User: The target is adenosylcobinamide kinase from Eubacteriales.

Target sequence: MIFITGGQAQGKTEFAYSFFQDKDIAAADGRCSGYGEALEAELILHLECYVLRLMQEGTDPAVFAGELIEKNGGAVVVADEIGCGIVPADAFAREYREKDGRVCQKIAAFSDEVYRVVCGLGSRIK

Starting nanobody, numbered sequentially: DVQLQASGGGSVQAGGSLRLSCVASQNISNFSSMGWYRQVPGSQRERVALILGPHILYAGSVEGRFTISRDNAKNSIYLQMNNLKPEDSAVYYCRAQYRGPYWGQGTQVTVSS

The two are predicted to dock like this:
């Protein structure tokens, strides 16, 4: 698994596609794609949105992270960094920040390579 | 429709070597990834080695002992397994990704102490 993280609009998606050398691939987007699609896709975008949707549905996002590792351990996974800086006042937003952090830690610990993208530049941090 | 045929399994003593082969029914240069997984009965499938574009990924437990390679002319990938250990005993599966996953039949590897 390759895990790619960084702030919003830092060029993570373009960096992630570079791993596939212009090949036609299946991508699952956490903003709109089903959870089953993520288990079979070459590229998983917006992991943080899958976490949010699972929380809103009352499902533990860590269970989903475990399924990704088990069933799709070769995927390239992209997540926006959330929860940097000021702690949110809303209890749900604090829980989201915590659960997303736990999921990203689990994915990063499993991943062979981890990248942080800043201003379109990918730096390998694992 | 992608068909994968894995072969080269067998029984060896610890410290021995085996070479697995996987032949695809089509041009493997079209695949986004191709590699090897293994499974011990009652356990989850484990990724062993994967070719993903210019990147080659290995499980930490096989690093330095196993080598994945590709032959586009033969539509094949190989897994060279050196210094085999009893914990490497498993059914080995070839996997290709081509707009979704495709799996080969397993080939048994048994390593005795």
């Amino acid at each position: 698994m390759i895990f790619i993280t960084g702030g919003q609009a830092q060029g993570k998606t373009e960096f992630a596609y570079s791993f596939f050398q212009d090949k036609d691939i299946a991508a699952a987007d956490g903003r709109c794609s089903g959870y089953g699609e993520a288990l079979e896709a070459e590229l998983i975008l917006h992991l943080e949105c899958y976490v949010l949707r699972l929380m809103q549905e009352g499902t533990d996002p860590a269970v989903f992270a475990g399924e990704l590792i088990e069933k799709n351990g070769g995927a390239v996974v992209v997540a926006d960094e959330i929860g940097c800086g000021i702690v949110p006042a809303d209890a749900f937003a604090r829980e989201y920040r915590e659960k997303d952090g736990r999921v990203c830690q689990k994915i990063a610990a499993f991943s062979d390579e981890v990248y942080r993208v800043v201003c379109g530049l990918g730096s390998r941090i694992k | 429709d992608v068909q994968l045929q894995a072969s080269g399994g067998g029984s060896v003593q610890a410290g021995g070597s085996l070479r697995l082969s996987c032949v695809a029914s089509q041009n493997i240069s079209n695949f986004s990834s191709m590699g090897w997984y293994r499974q011990v009965p009652g356990s989850q499938r484990e990724r062993v080695a994967l070719i993903l574009g210019p990147h080659i990924l290995y499980a930490g437990s096989v690093e330095g002992r196993f080598t994945i390679s590709r032959d586009n002319a033969k539509n094949s990938i190989y897994l060279q397994m050196n210094n085999l250990k009893p914990e490497d005993s498993a059914v080995y599966y070839c996997r290709a990704q081509y707009r979704g996953p495709y799996w080969g039949q397993g080939t048994q590897v048994t390593v005795s102490s």

Reply: All structures and outcomes here are model predictions, so experiments might show different effects on binding.

User: What does Y98K do to the starting nanobody?

Reply: It ranks higher and becomes the running best. Y98, in CDR3, has no stable contact with the target. The lysine forms a salt bridge with target D22, lies against D24 and hydrogen-bonds to its backbone. A positive charge probably suits this acidic loop, enough to outweigh two backbone hydrogen bonds lost between CDR1 and target K23.

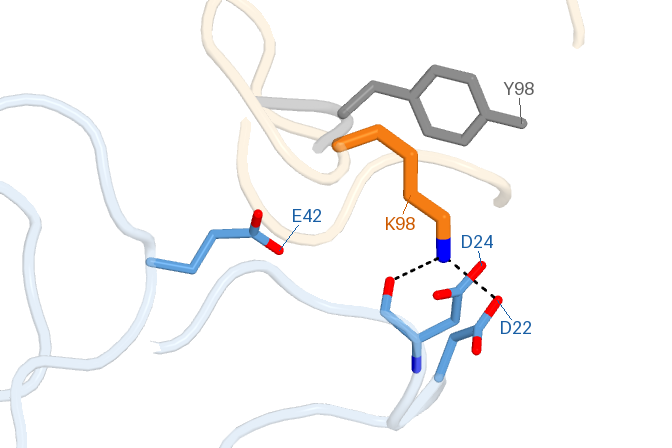
Y98K beside target D22, D24 and E42, with the old side chain gray, the new one orange and target residues blue. In every panel, a dashed line is a polar contact in that particular model; the description keeps to bonds found in a majority of the models.

User: What about Q97E, next door in CDR3?

Reply: This mutant ranks far lower. Binder Q97 hydrogen-bonds to target E42 and the backbone of E40, whereas the mutant cannot be placed reliably on the target. Glutamate lacks the amide's hydrogen-bond donor and would bring negative charge near two acidic residues, which may explain the drop.

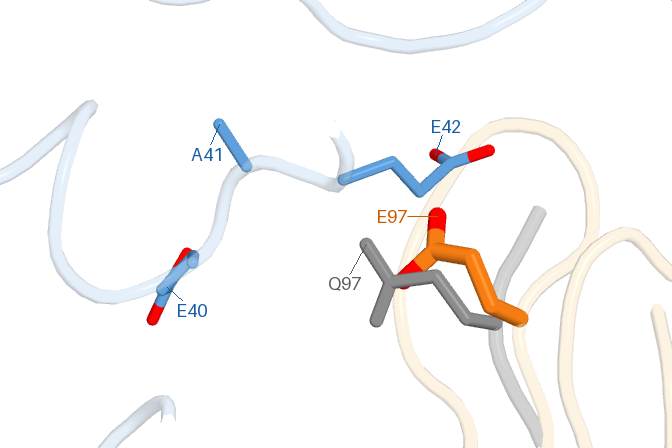
Q97E with target E40, A41 and E42.

User: How does L52M/R99F fare?

Reply: Far lower than the running best, with no dependable binding arrangement. In CDR2, L52 rests against the hydrophobic target residues I2 and F20. In CDR3, R99 forms a salt bridge with target D24 and a hydrogen bond to the I25 backbone. Methionine stays hydrophobic, while phenylalanine cannot make those polar side-chain contacts, but the pair does not reveal which substitution is responsible.

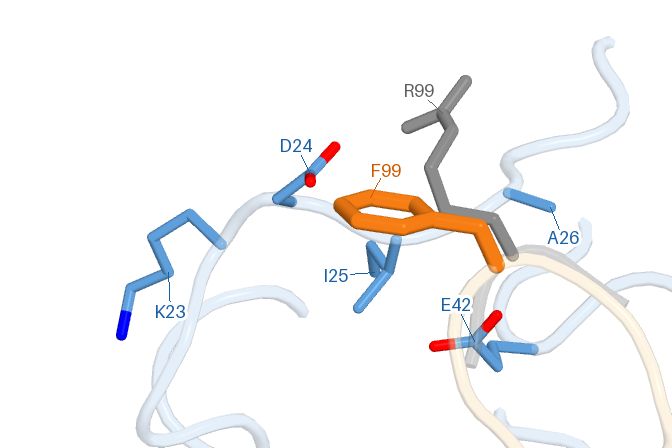
R99F with target D24, I25, A26 and E42.

User: And R99Y alone?

Reply: It ranks lower, and its position on the target is uncertain. Tyrosine can donate a hydrogen bond but has no positive charge, so losing the salt bridge to target D24 is a plausible cause.

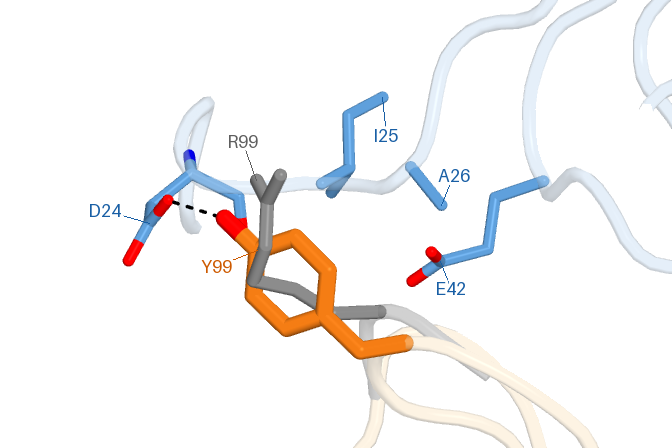
R99Y near target D24, I25, A26 and E42.

User: What happens with Q97R/R99Y?

Reply: The pair ranks far lower, again without a trustworthy placement. The drop exceeds that of R99Y alone, suggesting that arginine at binder position 97 does not help despite nearby target E40 and E42. It may be too long to reproduce the glutamine's hydrogen bonds.

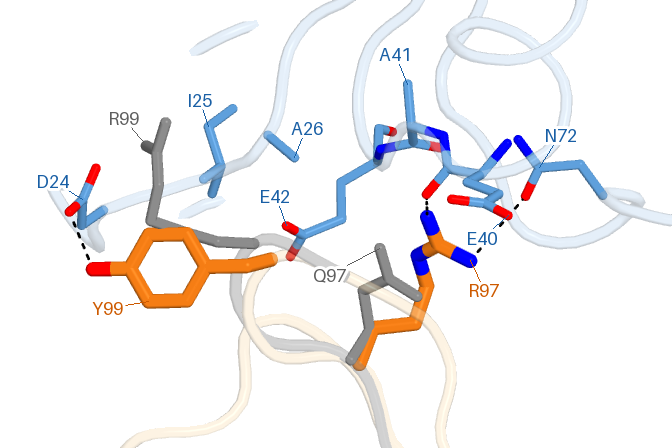
Q97R/R99Y with target D24, I25, E40 and E42.

User: What does Q97W give?

Reply: A far lower ranking, and the model cannot settle on a complex. The bulky indole probably fits poorly where the slim glutamine lies along target E42 and reaches the E40 backbone.

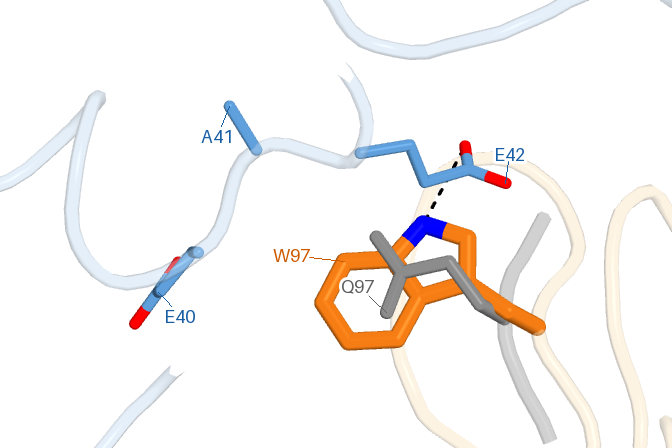
Q97W beside target E40, A41 and E42.

User: How about L52K/L57R in CDR2?

Reply: This mutant ranks far lower and has no reliable docked position. Lysine would put a charge against target I2 and F20, where L52 makes hydrophobic contact. Arginine might seem a match for target D112, which L57 leans on, but its own effect cannot be separated here.

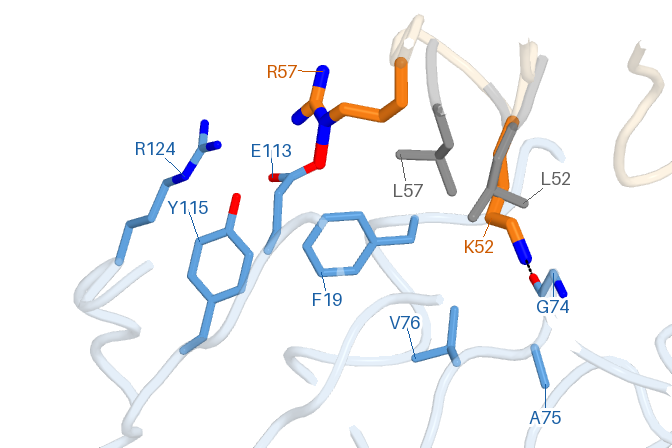
L52K/L57R with target F19, G74, V76 and E113.

User: Where does S29Q/P54E land?

Reply: It ranks higher, so both substitutions join Y98K in the running best. Binder position 29, in CDR1, has no persistent target contact before or after. In CDR2, position 54 goes from none to just grazing target Q21. These contacts do not explain the gain, and neither substitution can take the credit alone.

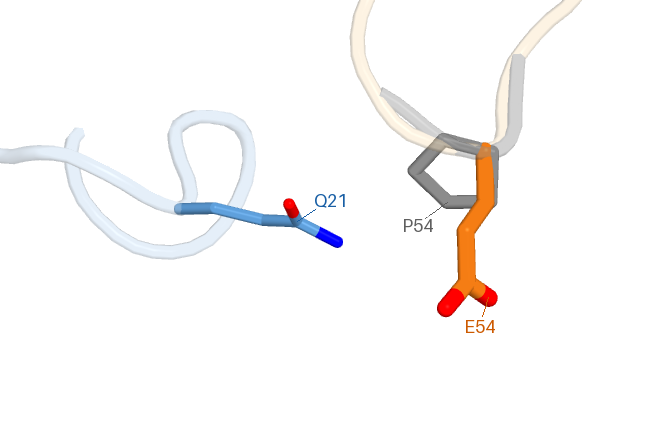
P54E near target Q21.

User: What is the effect of L57V?

Reply: It ranks far lower. Valine still sits against target D112, as leucine does, while binder Q97 loses its hydrogen bond to target E42. The shorter, beta-branched side chain may shift how the nanobody sits, though the contacts hardly account for so large a drop.

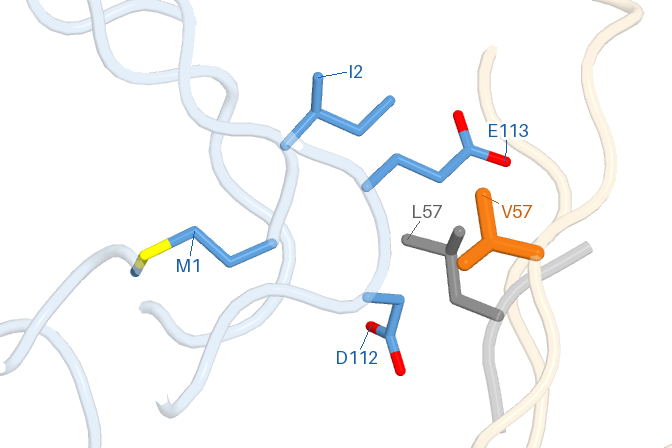
L57V with target M1, I2, D112 and E113.

User: And H55N, also in CDR2?

Reply: The mutant ranks lower. Histidine touches target F19 and E113 and hydrogen-bonds to the latter, whereas asparagine keeps only the F19 contact. New hydrogen bonds from binder E54 to target Q21 and binder R95 to target N72 apparently do not compensate. The ring seems better able to span both neighbours.

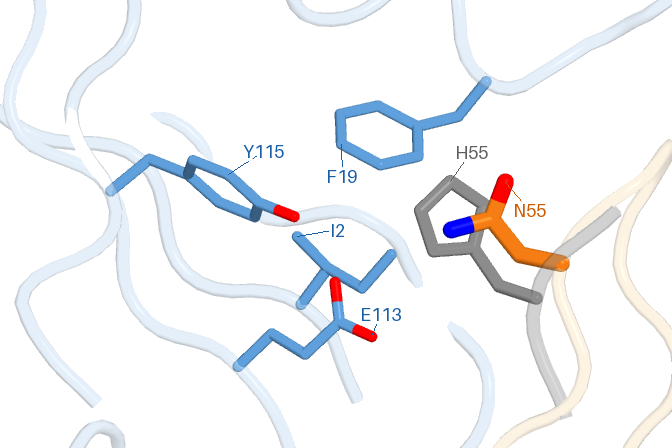
H55N among target I2, F19, E113 and Y115.

User: What does E54Q change?

Reply: It ranks about the same, so E54 stays. Both side chains only brush target Q21, suggesting that the negative charge matters little at this edge of the interface.

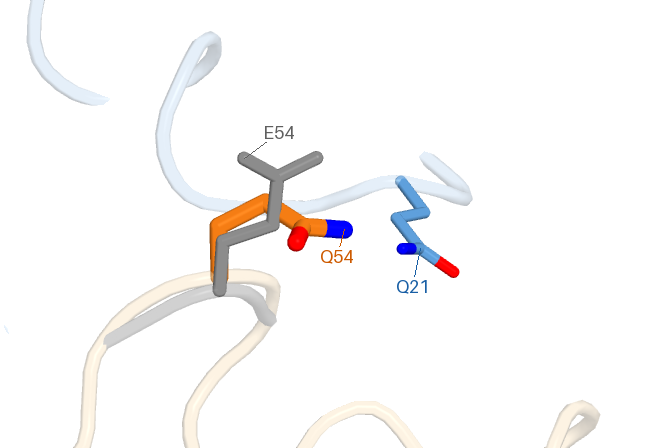
E54Q beside target Q21.

User: How does P101R in CDR3 compare?

Reply: It ranks far higher and is carried forward as the running best. Proline simply rests against target E40. Arginine hydrogen-bonds to target N72 and to the backbones of L39 and K71, probably because its long side chain brings several donors within reach of carbonyl oxygens. Binder Y58 also gains a backbone hydrogen bond to target D112. Binder Q97 loses its bond to target E42, so that bond appears dispensable.

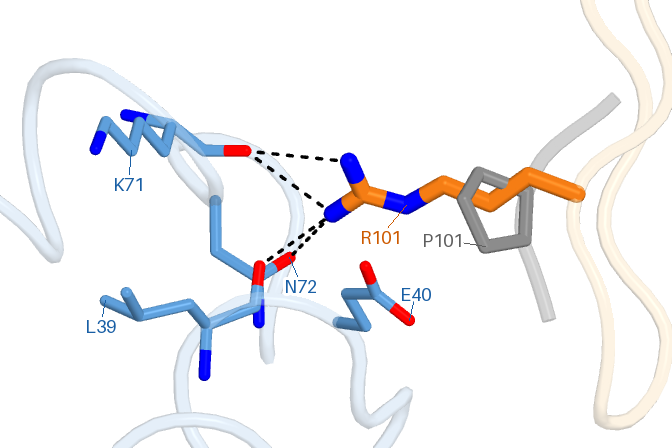
P101R with target L39, E40, K71 and N72.

User: What does R99Y do in this background?

Reply: Here it ranks far lower. Tyrosine lies against target D24, I25 and A26, hydrogen-bonds to D24 and keeps the backbone bond to E42. However, the D24 salt bridge and the bond to the I25 backbone disappear, as does binder Y58's bond to target D112. A neutral ring seems a poor replacement for arginine even when it fits.

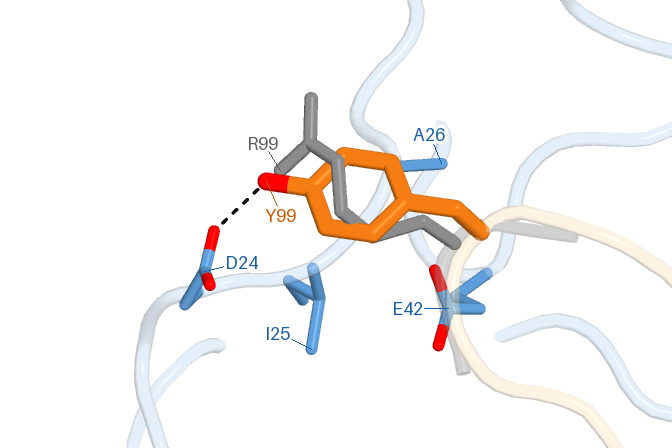
R99Y against target D24, I25, A26 and E42.

User: And R101Y?

Reply: That ranks far lower than the running best. Tyrosine keeps the hydrogen bond to target N72 but loses those to the L39 and K71 backbones, and binder Y58 again lets go of target D112. One hydroxyl probably cannot do the work of arginine's several donors.

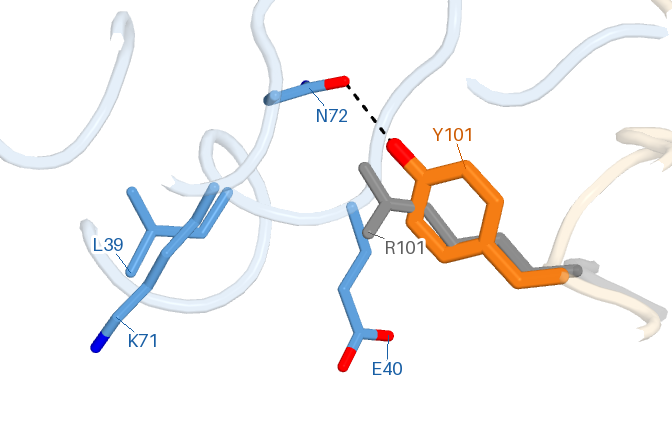
R101Y near target L39, E40, K71 and N72.

User: What comes of K98Y?

Reply: Restoring the original tyrosine ranks far lower. It makes no lasting target contact, giving up the lysine's salt bridge with target D22 and its contacts with D24. Binder H55 and Y58 lose contacts too. This supports the idea that a positive charge here helps anchor the whole interface.

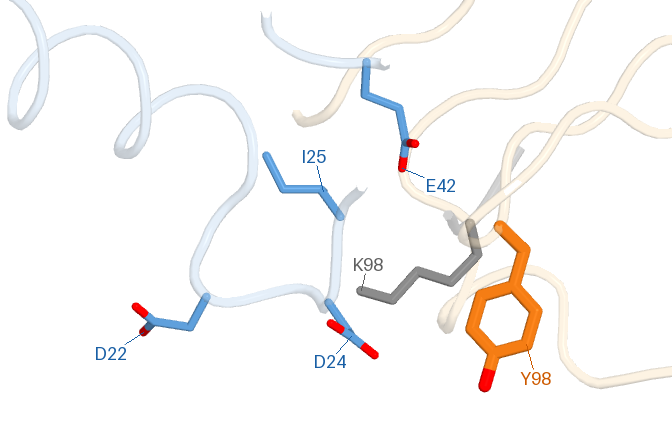
K98Y with target D22, D24, I25 and E42.

User: How does Q29E/R101F rank?

Reply: It ranks lower. Binder Q29 now skims target Q21, and glutamate loses that slight contact. Phenylalanine settles against target E40 and N72 but makes none of R101's hydrogen bonds. Their loss is the likelier cause, given R101Y, although neither substitution is isolated.

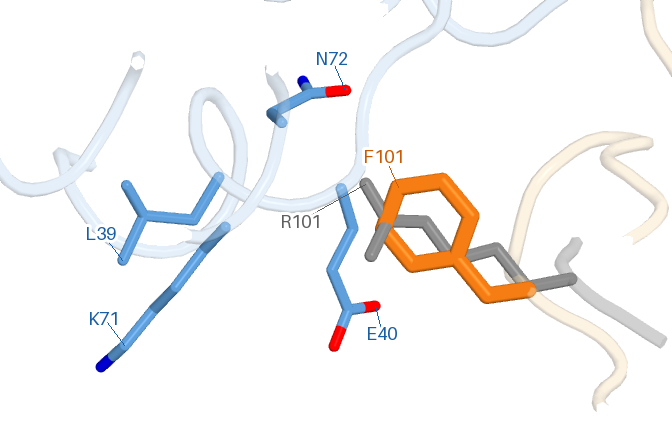
R101F beside target L39, E40, K71 and N72.

User: What about N30I in CDR1?

Reply: The ranking is essentially unchanged, and N30 stays. Asparagine has only a glancing contact with target Q21 and isoleucine has no steady one, so this position probably contributes little.

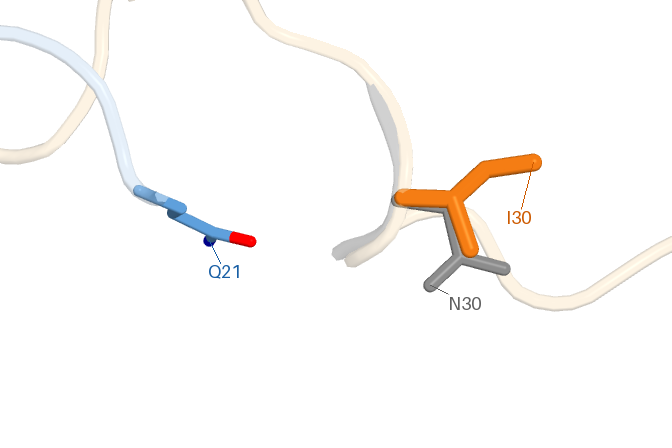
N30I near target Q21.

User: What does L57R/Y58V do in CDR2?

Reply: It ranks far lower, with no convincing placement on the target. Binder L57 lies against target D112, and Y58 bonds to the same residue through a backbone link that valine could in principle keep. Both mutants containing L57R fall sharply, which casts suspicion on the arginine, but each carries another substitution.

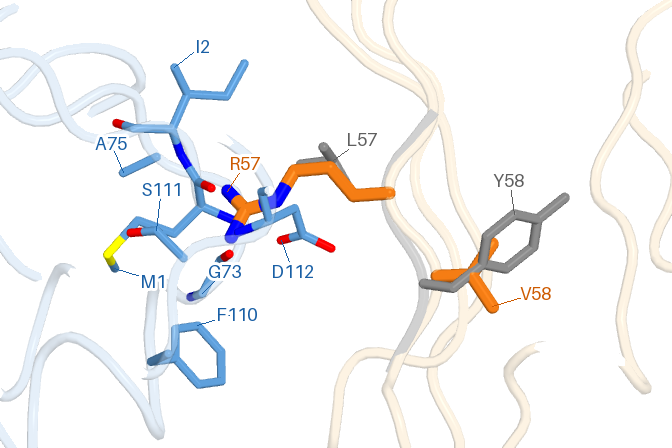
L57R/Y58V with target M1, I2, F110 and D112.

User: Which design is best overall?

Reply: The one carrying S29Q/P54E/Y98K/P101R, which ranks far higher than the start and has a confidently predicted interface.

Its sequence is: DVQLQASGGGSVQAGGSLRLSCVASQNIQNFSSMGWYRQVPGSQRERVALILGEHILYAGSVEGRFTISRDNAKNSIYLQMNNLKPEDSAVYYCRAQKRGRYWGQGTQVTVSS

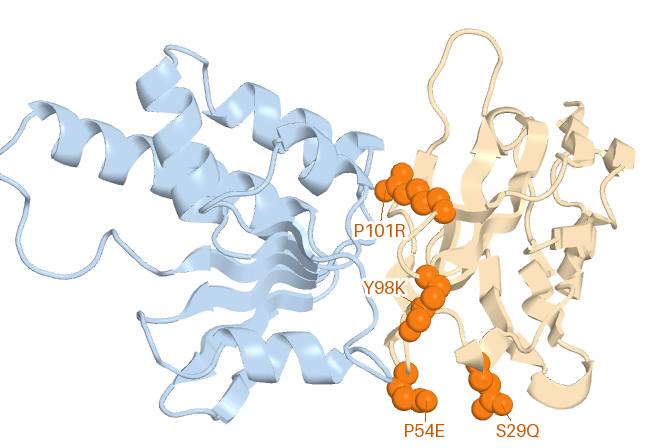
The final complex, with the target pale blue, the binder pale orange and side chains that differ from the start as orange spheres.

User: What does this target want from a binder?

Reply: The predictions favor long, basic side chains in CDR3: K98 and R99 for the target's acidic D22 and D24, and R101 to donate hydrogen bonds to target N72 and the L39 and K71 backbones. Aromatic residues rank lower at all three positions. Binder position 97 favors glutamine beside target E40 and E42, with mutants carrying a charged or bulky replacement ranking far lower.

In CDR2, they favor H55 against target F19 and E113, and leucine at 57 against target D112, where even valine is costly. L52 covers target I2 and F20 and is worth keeping, though it is only changed in pairs. Framework R47 adds a salt bridge to target D112, but its importance is untested. Binder positions 30 and 54 look more tolerant. Above all, the predictions favor keeping the CDR3 charges and hydrogen bonds, and avoiding aromatic replacements that offer mainly surface contact.